The target is an NAD-dependent epimerase/dehydratase family protein from Lactobacillus paragasseri.

Target sequence: MRVLVIGGAGYIGSHAVRKLIEKGNDVVVLDSLYTGHRKAVDKKAKFYQGDIEDTNLVSKILRDENIDAVMHFAAY

Starting nanobody, numbered sequentially along the chain: QVQLVESGGGVVQPGRSLRLSCAASGSISSIILPGWYRQAPGKQRELVASIFTLVDSTNYADSVKGRFTISRDNSKNTMYLQMNSLKPEDTAVYYCYAISFRRTGGLWVGRHDYWGQGTQVTVSS

Predicted starting complex, target first:
């Protein structure tokens, strides 16, 4: 699957990203980096810096990255 | 099978209003990115407005901001586009679309993309 992980640069989200990649999935991460850290994101994941409320960005990701599944972690 | 059905298109004079509706004729388990596109003759299809339902945020094309409003009624599986202060350049076929996922715990899977057949909006004197 190609999975969008919203909040994937946070503590919990970055662990989920790594596990998804280990299971053979393609991962796309959206994170504002308000509390998350880019260095926590597995290098195999495609990264977008942005806010979940940026509807234009989310729409582009969902269409352009061929997203099959979404995971959402709280971004606080 | 799910179908999206648009209604409310028509011919109106500049400065008037129209309200478009988009109803799901079947059951959609979870719609994440419902919205409206339009295509004028000789132009590419463009996004007009959308809702990201996970946080209820909206996006509008710059050409329609302040004039158009997207909304939805979840109890009726219906989305709306209120179009005020219509201009000749708003003339187009308007398409309803949706991206849906099935929710399984904290995961949304089983993506489906739906497009309506389109409804004509014509703004002319």
């Amino acid at each position: 699957m190609r999975v969008l992980v919203i909040g994937g640069a946070g503590y919990i989200g970055s662990h989920a990203v790594r596990k998804l990649i280990e299971k053979g999935n393609d991962v796309v991460v959206l994170d504002s980096l308000y509390t998350g850290h880019r260095k926590a994101v597995d290098k195999k994941a495609k990264f977008y810096q942005g806010d979940i409320e940026d509807t234009n960005l989310v729409s582009k990701i969902l269409r352009d990255e061929n997203i099959d599944a979404v995971m959402h972690f709280a971004a606080y | 099978q799910v179908q999206l059905v648009e209604s409310g298109g028509g011919v109106v004079q500049p400065g008037r209003s129209l309200r478009l509706s988009c109803a799901a004729s079947g059951s959609i388990s979870s719609i994440i990115l419902p919205g409206w596109y339009r295509q004028a003759p000789g132009k590419q299809r463009e996004l007009v407005a959308s809702i990201f339902t996970l946080v209820d945020s909206t996006n509008y094309a710059d050409s329609v901001k302040g004039r158009f409003t997207i909304s939805r009624d979840n109890s009726k599986n219906t989305m709306y586009l209120q179009m005020n202060s219509l201009k000749p350049e708003d003339t187009a076929v308007y398409y309803c679309y949706a991206i849906s996922f099935r929710r399984t715990g904290g995961l949304w899977v089983g993506r489906h993309d739906y497009w309506g057949q389109g409804t004509q909006v014509t703004v002319s004197s």

All structures and binding outcomes here are computer predictions, not measurements.

With F52Y, predicted binding comes out weaker than for the template, our best design so far and at this point the starting nanobody. In CDR2, Phe52 rests against the target's Ile52, Thr55 and Val58. Tyrosine keeps those partners, but its hydroxyl may suit this largely nonpolar patch poorly. Nearby, the backbone hydrogen bond from binder Thr58 to target Thr55 disappears.

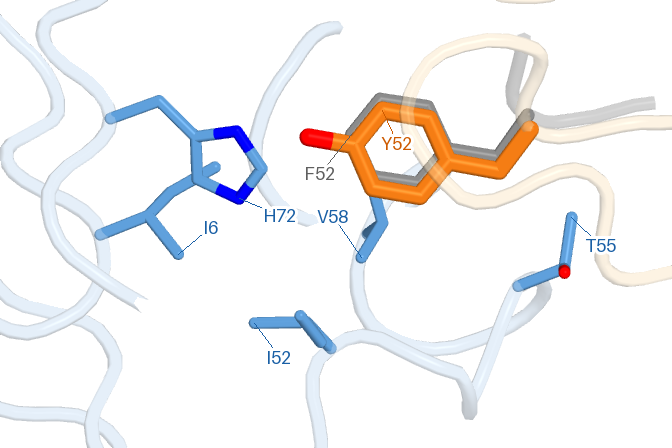
F52Y beside target Ile52, Thr55 and Val58, with the old side chain gray, the new one orange and target residues blue. Here and below, any dashes link polar atoms that lie close in one sampled model; the discussion ignores those that don't recur across predictions.

For the F52P+S57A+F101A variant, predicted affinity falls far below the template's. Phe52 loses its aromatic ring, Ser57 loses the hydroxyl available for hydrogen bonding to target Thr55, and CDR3's Phe101 loses the ring that covered target Asp68, Ala69 and Val70. No reliable complex emerges, so we cannot apportion the damage.

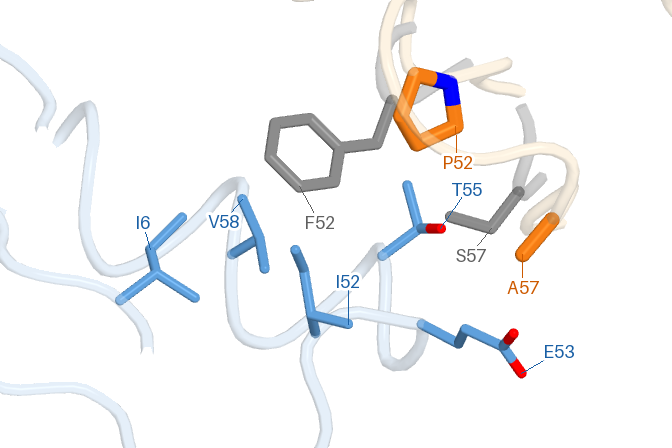
F52P+S57A laid onto the template's pose, near target Ile52, Glu53, Thr55 and Val58.

Relative to the template, I99V+G106M+R111Q makes the predicted interaction much weaker. Within CDR3, Ile99 and Gly106 only graze the target, whereas Arg111 hydrogen-bonds to the backbone of target Leu62 and Ile67 and lies against Asp68. A shorter, neutral glutamine may be unable to do that job, though the variant's placement is too uncertain to tell.

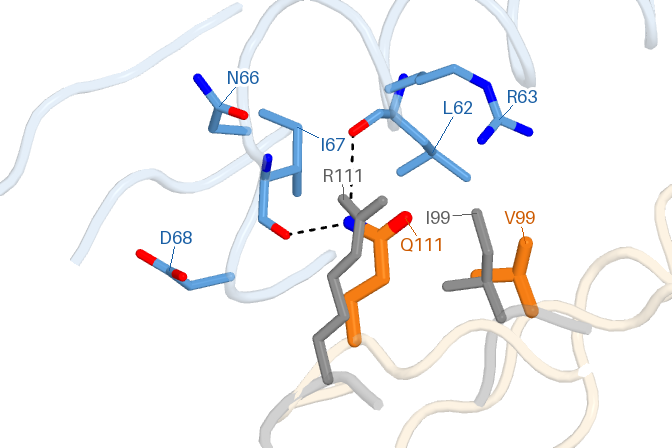
R111Q and I99V with target Leu62, Ile67 and Asp68.

Modeling suggests that L33I+F52Y+W108I greatly loosens binding compared with the template, and it finds no dependable pose. In CDR1, Leu33 originally leans on the target helix at Ser59 and Leu62, while CDR3's Trp108 covers target Val70 and His72. Both become β-branched isoleucines, which may fit poorly, and they arrive with a tyrosine that was already unfavorable alone.

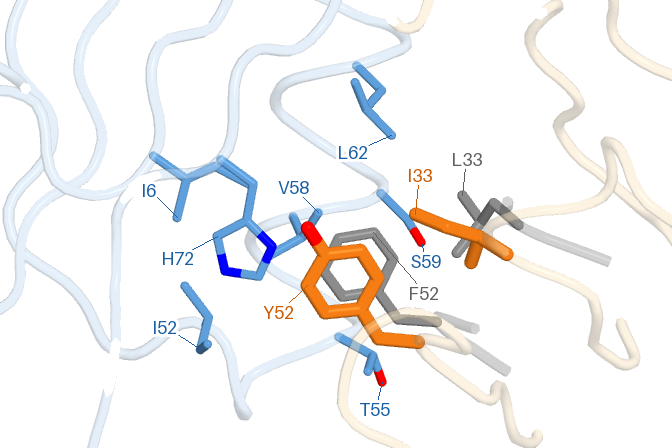
F52Y and L33I near target Ile52, Thr55, Val58, Ser59 and Leu62.

The I32L+G106N+W108Y variant is predicted to bind more avidly than the template. CDR1's Leu32 now reaches target Val70, where isoleucine only brushed Leu62. Asn106 hydrogen-bonds to the backbone of target His72, including a main-chain pairing that glycine did not make. Tyr108 gives up contact with His72 but keeps the backbone bond to Val70. CDR3 thus seems better fastened along the target strand, and all three replacements enter the template.

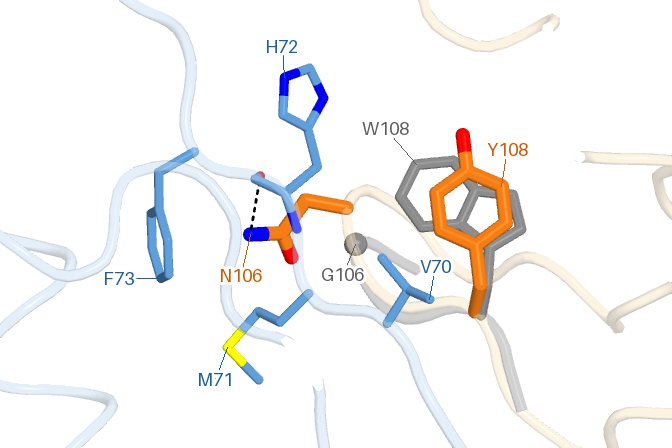
W108Y and G106N along target Val70, Met71, His72 and Phe73.

The S100A variant should, by prediction, bind more tightly than the template. Neither residue at this CDR3 position makes lasting contact with the target, so contacts do not explain the gain. Alanine might help the loop settle into shape. We carry it forward.

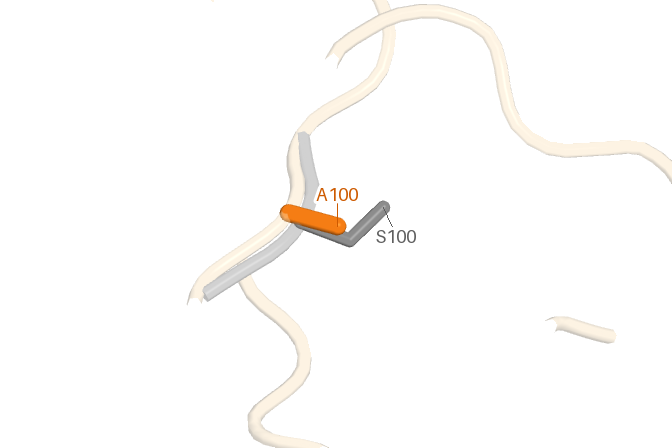
S100A, with no target residue close enough to draw.

With I28S+R102K+V109I, computed binding comes out about equal to the template's. Positions 28 in CDR1 and 102 in CDR3 stay clear of the target, and Ile109 skims target Asp68 and Ala69 just as valine did. The template stays as it is.

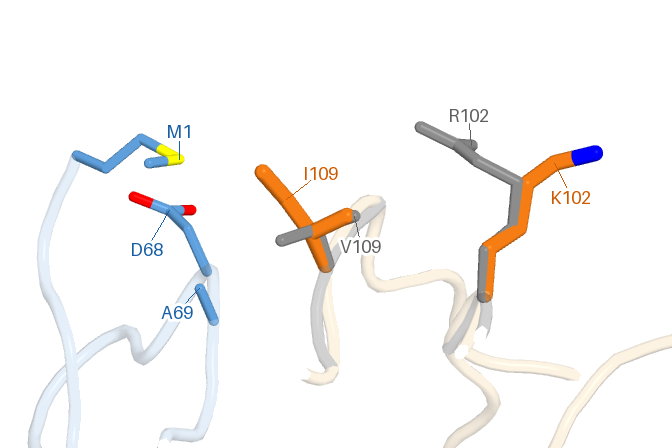
V109I and R102K, with target Met1, Asp68 and Ala69.

For the S30T+V55A+V109I variant, predicted affinity rises above the template's. Position 30 in CDR1 remains off the interface. In CDR2, Ala55 keeps valine's contacts with target Ile52 and Glu53 using less bulk, and Ile109 now settles against target Ala69. That isoleucine brought no gain with its previous companions, so we cannot credit it alone. All three join the template.

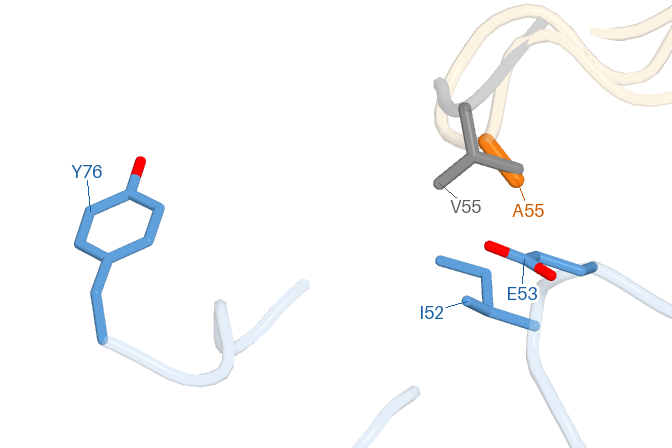
V55A beside target Ile52, Glu53 and Tyr76.

Relative to the template, Y108W makes the modeled interaction weaker. Restoring tryptophan preserves both the backbone hydrogen bond and the side-chain contact with target Val70, so the contacts offer no explanation. Still, this single replacement shows that tyrosine is preferred in the present loop, perhaps because its smaller ring fits more easily.

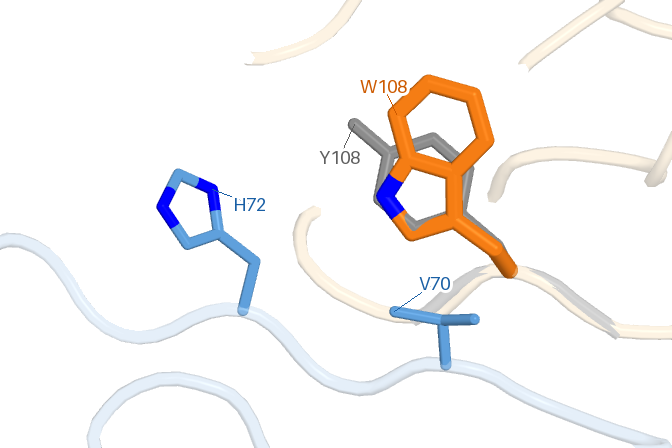
Y108W next to target Val70 and His72.

The modeled complex suggests that L33D+S57T+F101M loosens binding compared with the template. Asp33 gains a hydrogen bond to target Ser59 but puts a charge beside the hydrophobic Leu62. Thr57 still bonds to target Thr55, yet loses serine's bond to the Glu53 backbone. Met101 keeps phenylalanine's partners, target Ala69 and Val70, while binder Leu32 slips off Val70. Any of these could contribute.

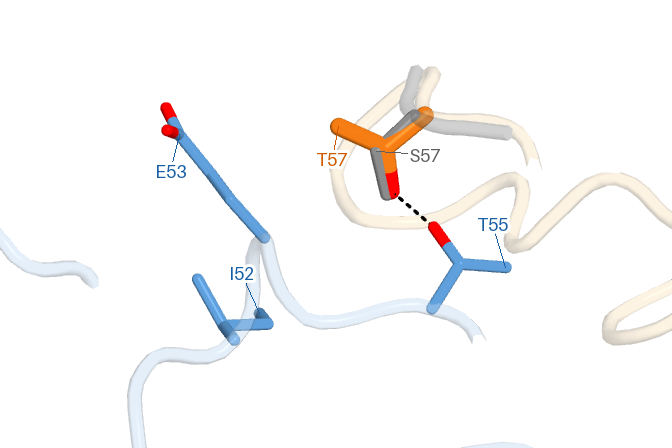
S57T with target Ile52, Glu53 and Thr55.

The L33N+A55N+I109K variant is expected to bind far less avidly than the template. Asn33 adds a hydrogen bond to target Ser59, Asn55 adds one to the backbone of target Ile52, and Lys109 loses isoleucine's close fit against target Ala69. All three exchange nonpolar side chains for polar ones, and the new bonds may not repay the cost of shedding water.

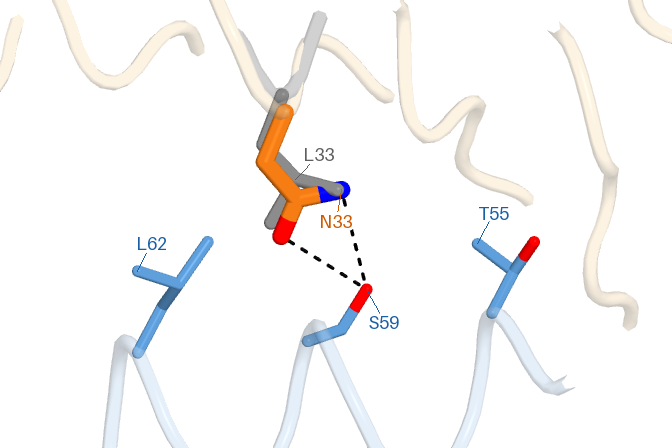
L33N facing target Thr55, Ser59 and Leu62.

The S29L+R103A+H112T variant should bind about as well as the template in the prediction. Position 29 in CDR1 and positions 103 and 112 in CDR3 have no persistent target partner before or after, which probably explains their tolerance. We keep the existing template.

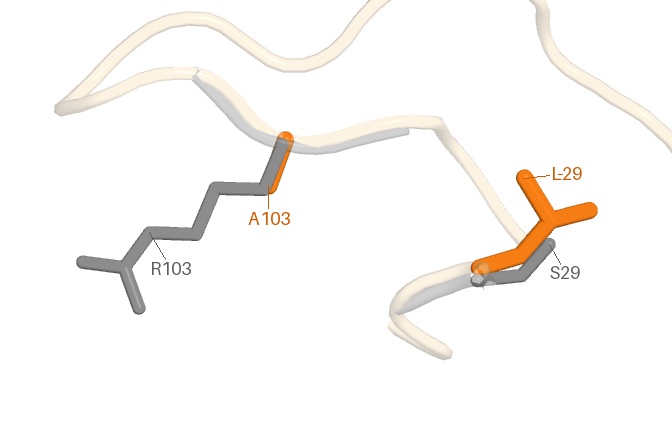
S29L and R103A, with no target residue near enough to show.

With L33S+A55T+R111S, predicted binding comes out much weaker than for the template. Serine offers far less surface than Leu33 did to target Leu62, and threonine adds a polar branch beside target Ile52. Ser111 is probably too short for arginine's bonds to the target backbone. As with the other variant lacking Arg111, no trustworthy pose appears, although neither tests that loss alone.

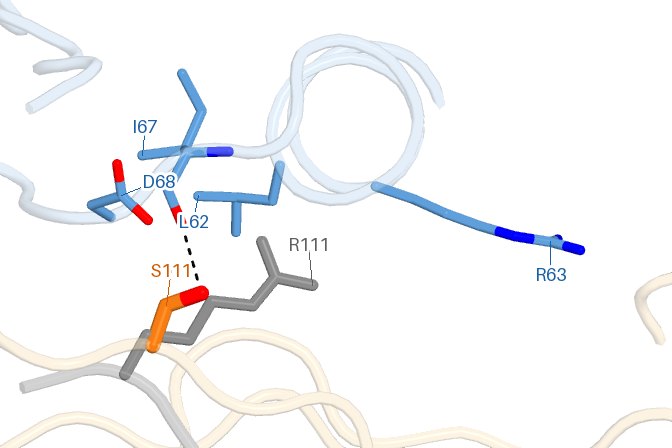
R111S near target Leu62, Arg63, Ile67 and Asp68.

For the N106P+Y108F+G110D variant, computed affinity drops far below the template's. Proline has no backbone NH to donate, and position 106 loses its hydrogen bonds to target His72. Phe108 keeps tyrosine's contacts with target Val70. Asp110, like glycine, only grazes target Asp68, but brings like charges together. The broken pairing is a plausible cause, though not an isolated one.

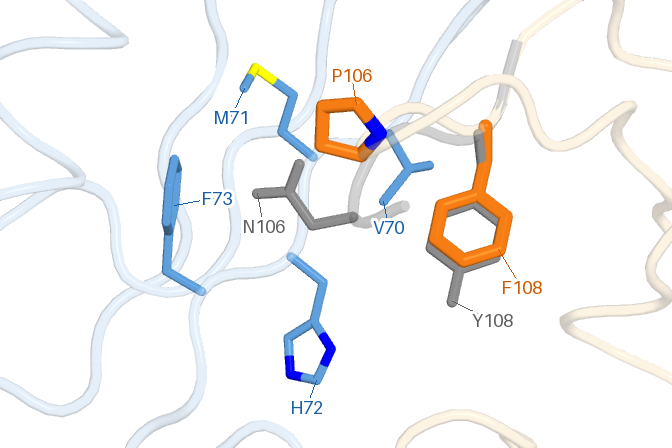
Y108F and N106P along target Val70 through Phe73.

Relative to the template, L33D+S50N+Y108M makes the predicted interaction weaker. Asp33 and CDR2's Asn50 both hydrogen-bond to target Ser59, where Leu33 simply rested and Ser50 made no contact. Met108 retains the contacts with target Val70, but neighboring binder Leu107 loses target Met71. Again, extra hydrogen bonds come without a gain, possibly because aspartate sits badly against target Leu62.

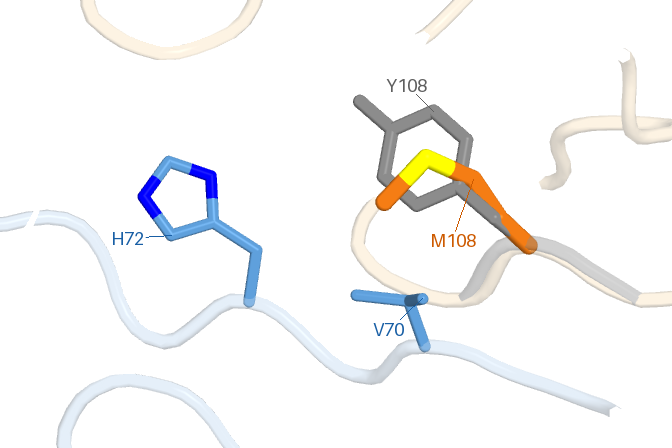
Y108M beside target Val70 and His72.

The modeled complex suggests that L33W+N106H+L107I loosens binding greatly compared with the template. Trp33 leaves target Ser59 and spreads across Val58, Leu62 and Val70. His106 keeps the hydrogen bonds to target His72 but nestles against it less closely, and Ile107 still meets target Met71. The contacts do not clearly explain so large a loss, though tryptophan may be too bulky here.

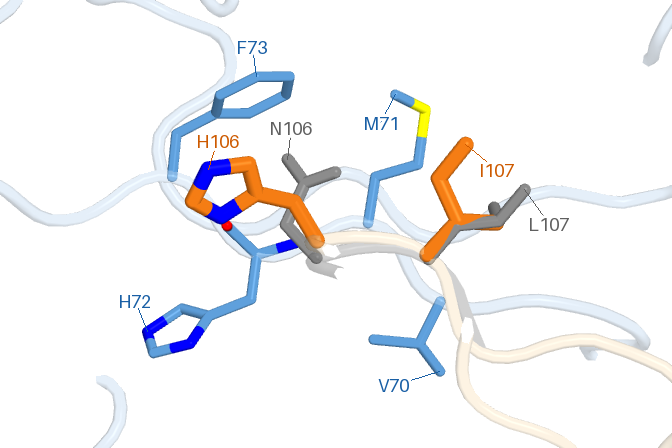
N106H and L107I with target Val70, Met71, His72 and Phe73.

The L54N+N106L+I109F variant is predicted to bind far less avidly than the template. In CDR2, Asn54 abandons leucine's contact with target His72. Leu106 keeps the main-chain pairing with His72 and touches target Phe73, but lacks asparagine's additional hydrogen bond. Phe109 fails to seat against target Ala69. Binder Ala55 also leaves target Ile52 and Glu53, and Phe52 leaves target Ile6, suggesting that CDR2 shifts.

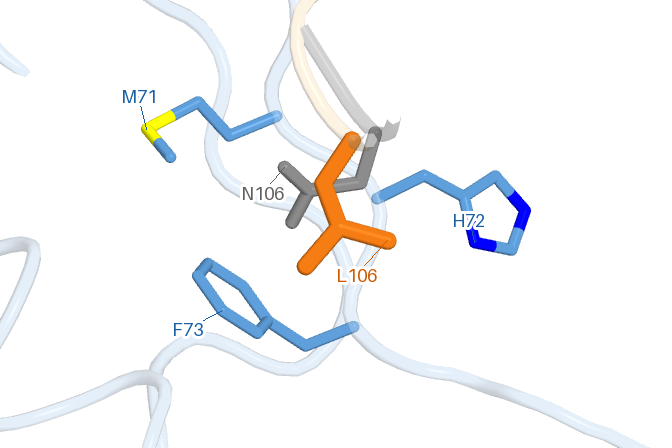
N106L near target Met71, His72 and Phe73.

The best design overall is therefore our standing template, carrying S30T+I32L+V55A+S100A+G106N+W108Y+V109I. Its modeled interface is confident, and it is predicted to bind far better than the starting nanobody.

Final sequence: QVQLVESGGGVVQPGRSLRLSCAASGSISTILLPGWYRQAPGKQRELVASIFTLADSTNYADSVKGRFTISRDNSKNTMYLQMNSLKPEDTAVYYCYAIAFRRTGNLYIGRHDYWGQGTQVTVSS

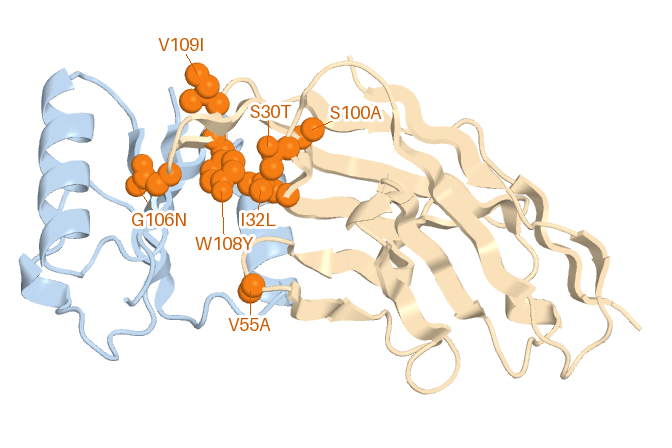
The final complex, with the target pale blue, the binder pale orange and side chains that differ from the start as orange spheres.

So what does this target want? The predictions favor a CDR3 that pairs with the target strand from Ala69 to His72. Binder Asn106 and Tyr108 supply the hydrogen bonds, with tyrosine preferred over tryptophan, while Leu32, Phe101, Leu107 and Ile109 provide nonpolar cover. The long, positive Arg111 reaches the backbone of target Leu62 and Ile67. Behind these contacts, alanine is favored over serine at binder position 100.

Along the target helix and the loop before it, the favored binder has a moderately sized aliphatic Leu33, a Phe52 with no hydroxyl and a small Ala55. Its Ser57 and Thr58 hydrogen-bond to target Thr55, and its Leu54 reaches across to target His72.

The predictions disfavor polar or very bulky residues at binder position 33, proline at 106, lysine or phenylalanine at 109, and shortening Arg111, although these lessons all come from combined replacements. Above all, they discourage giving up a snug nonpolar contact just to add a hydrogen bond.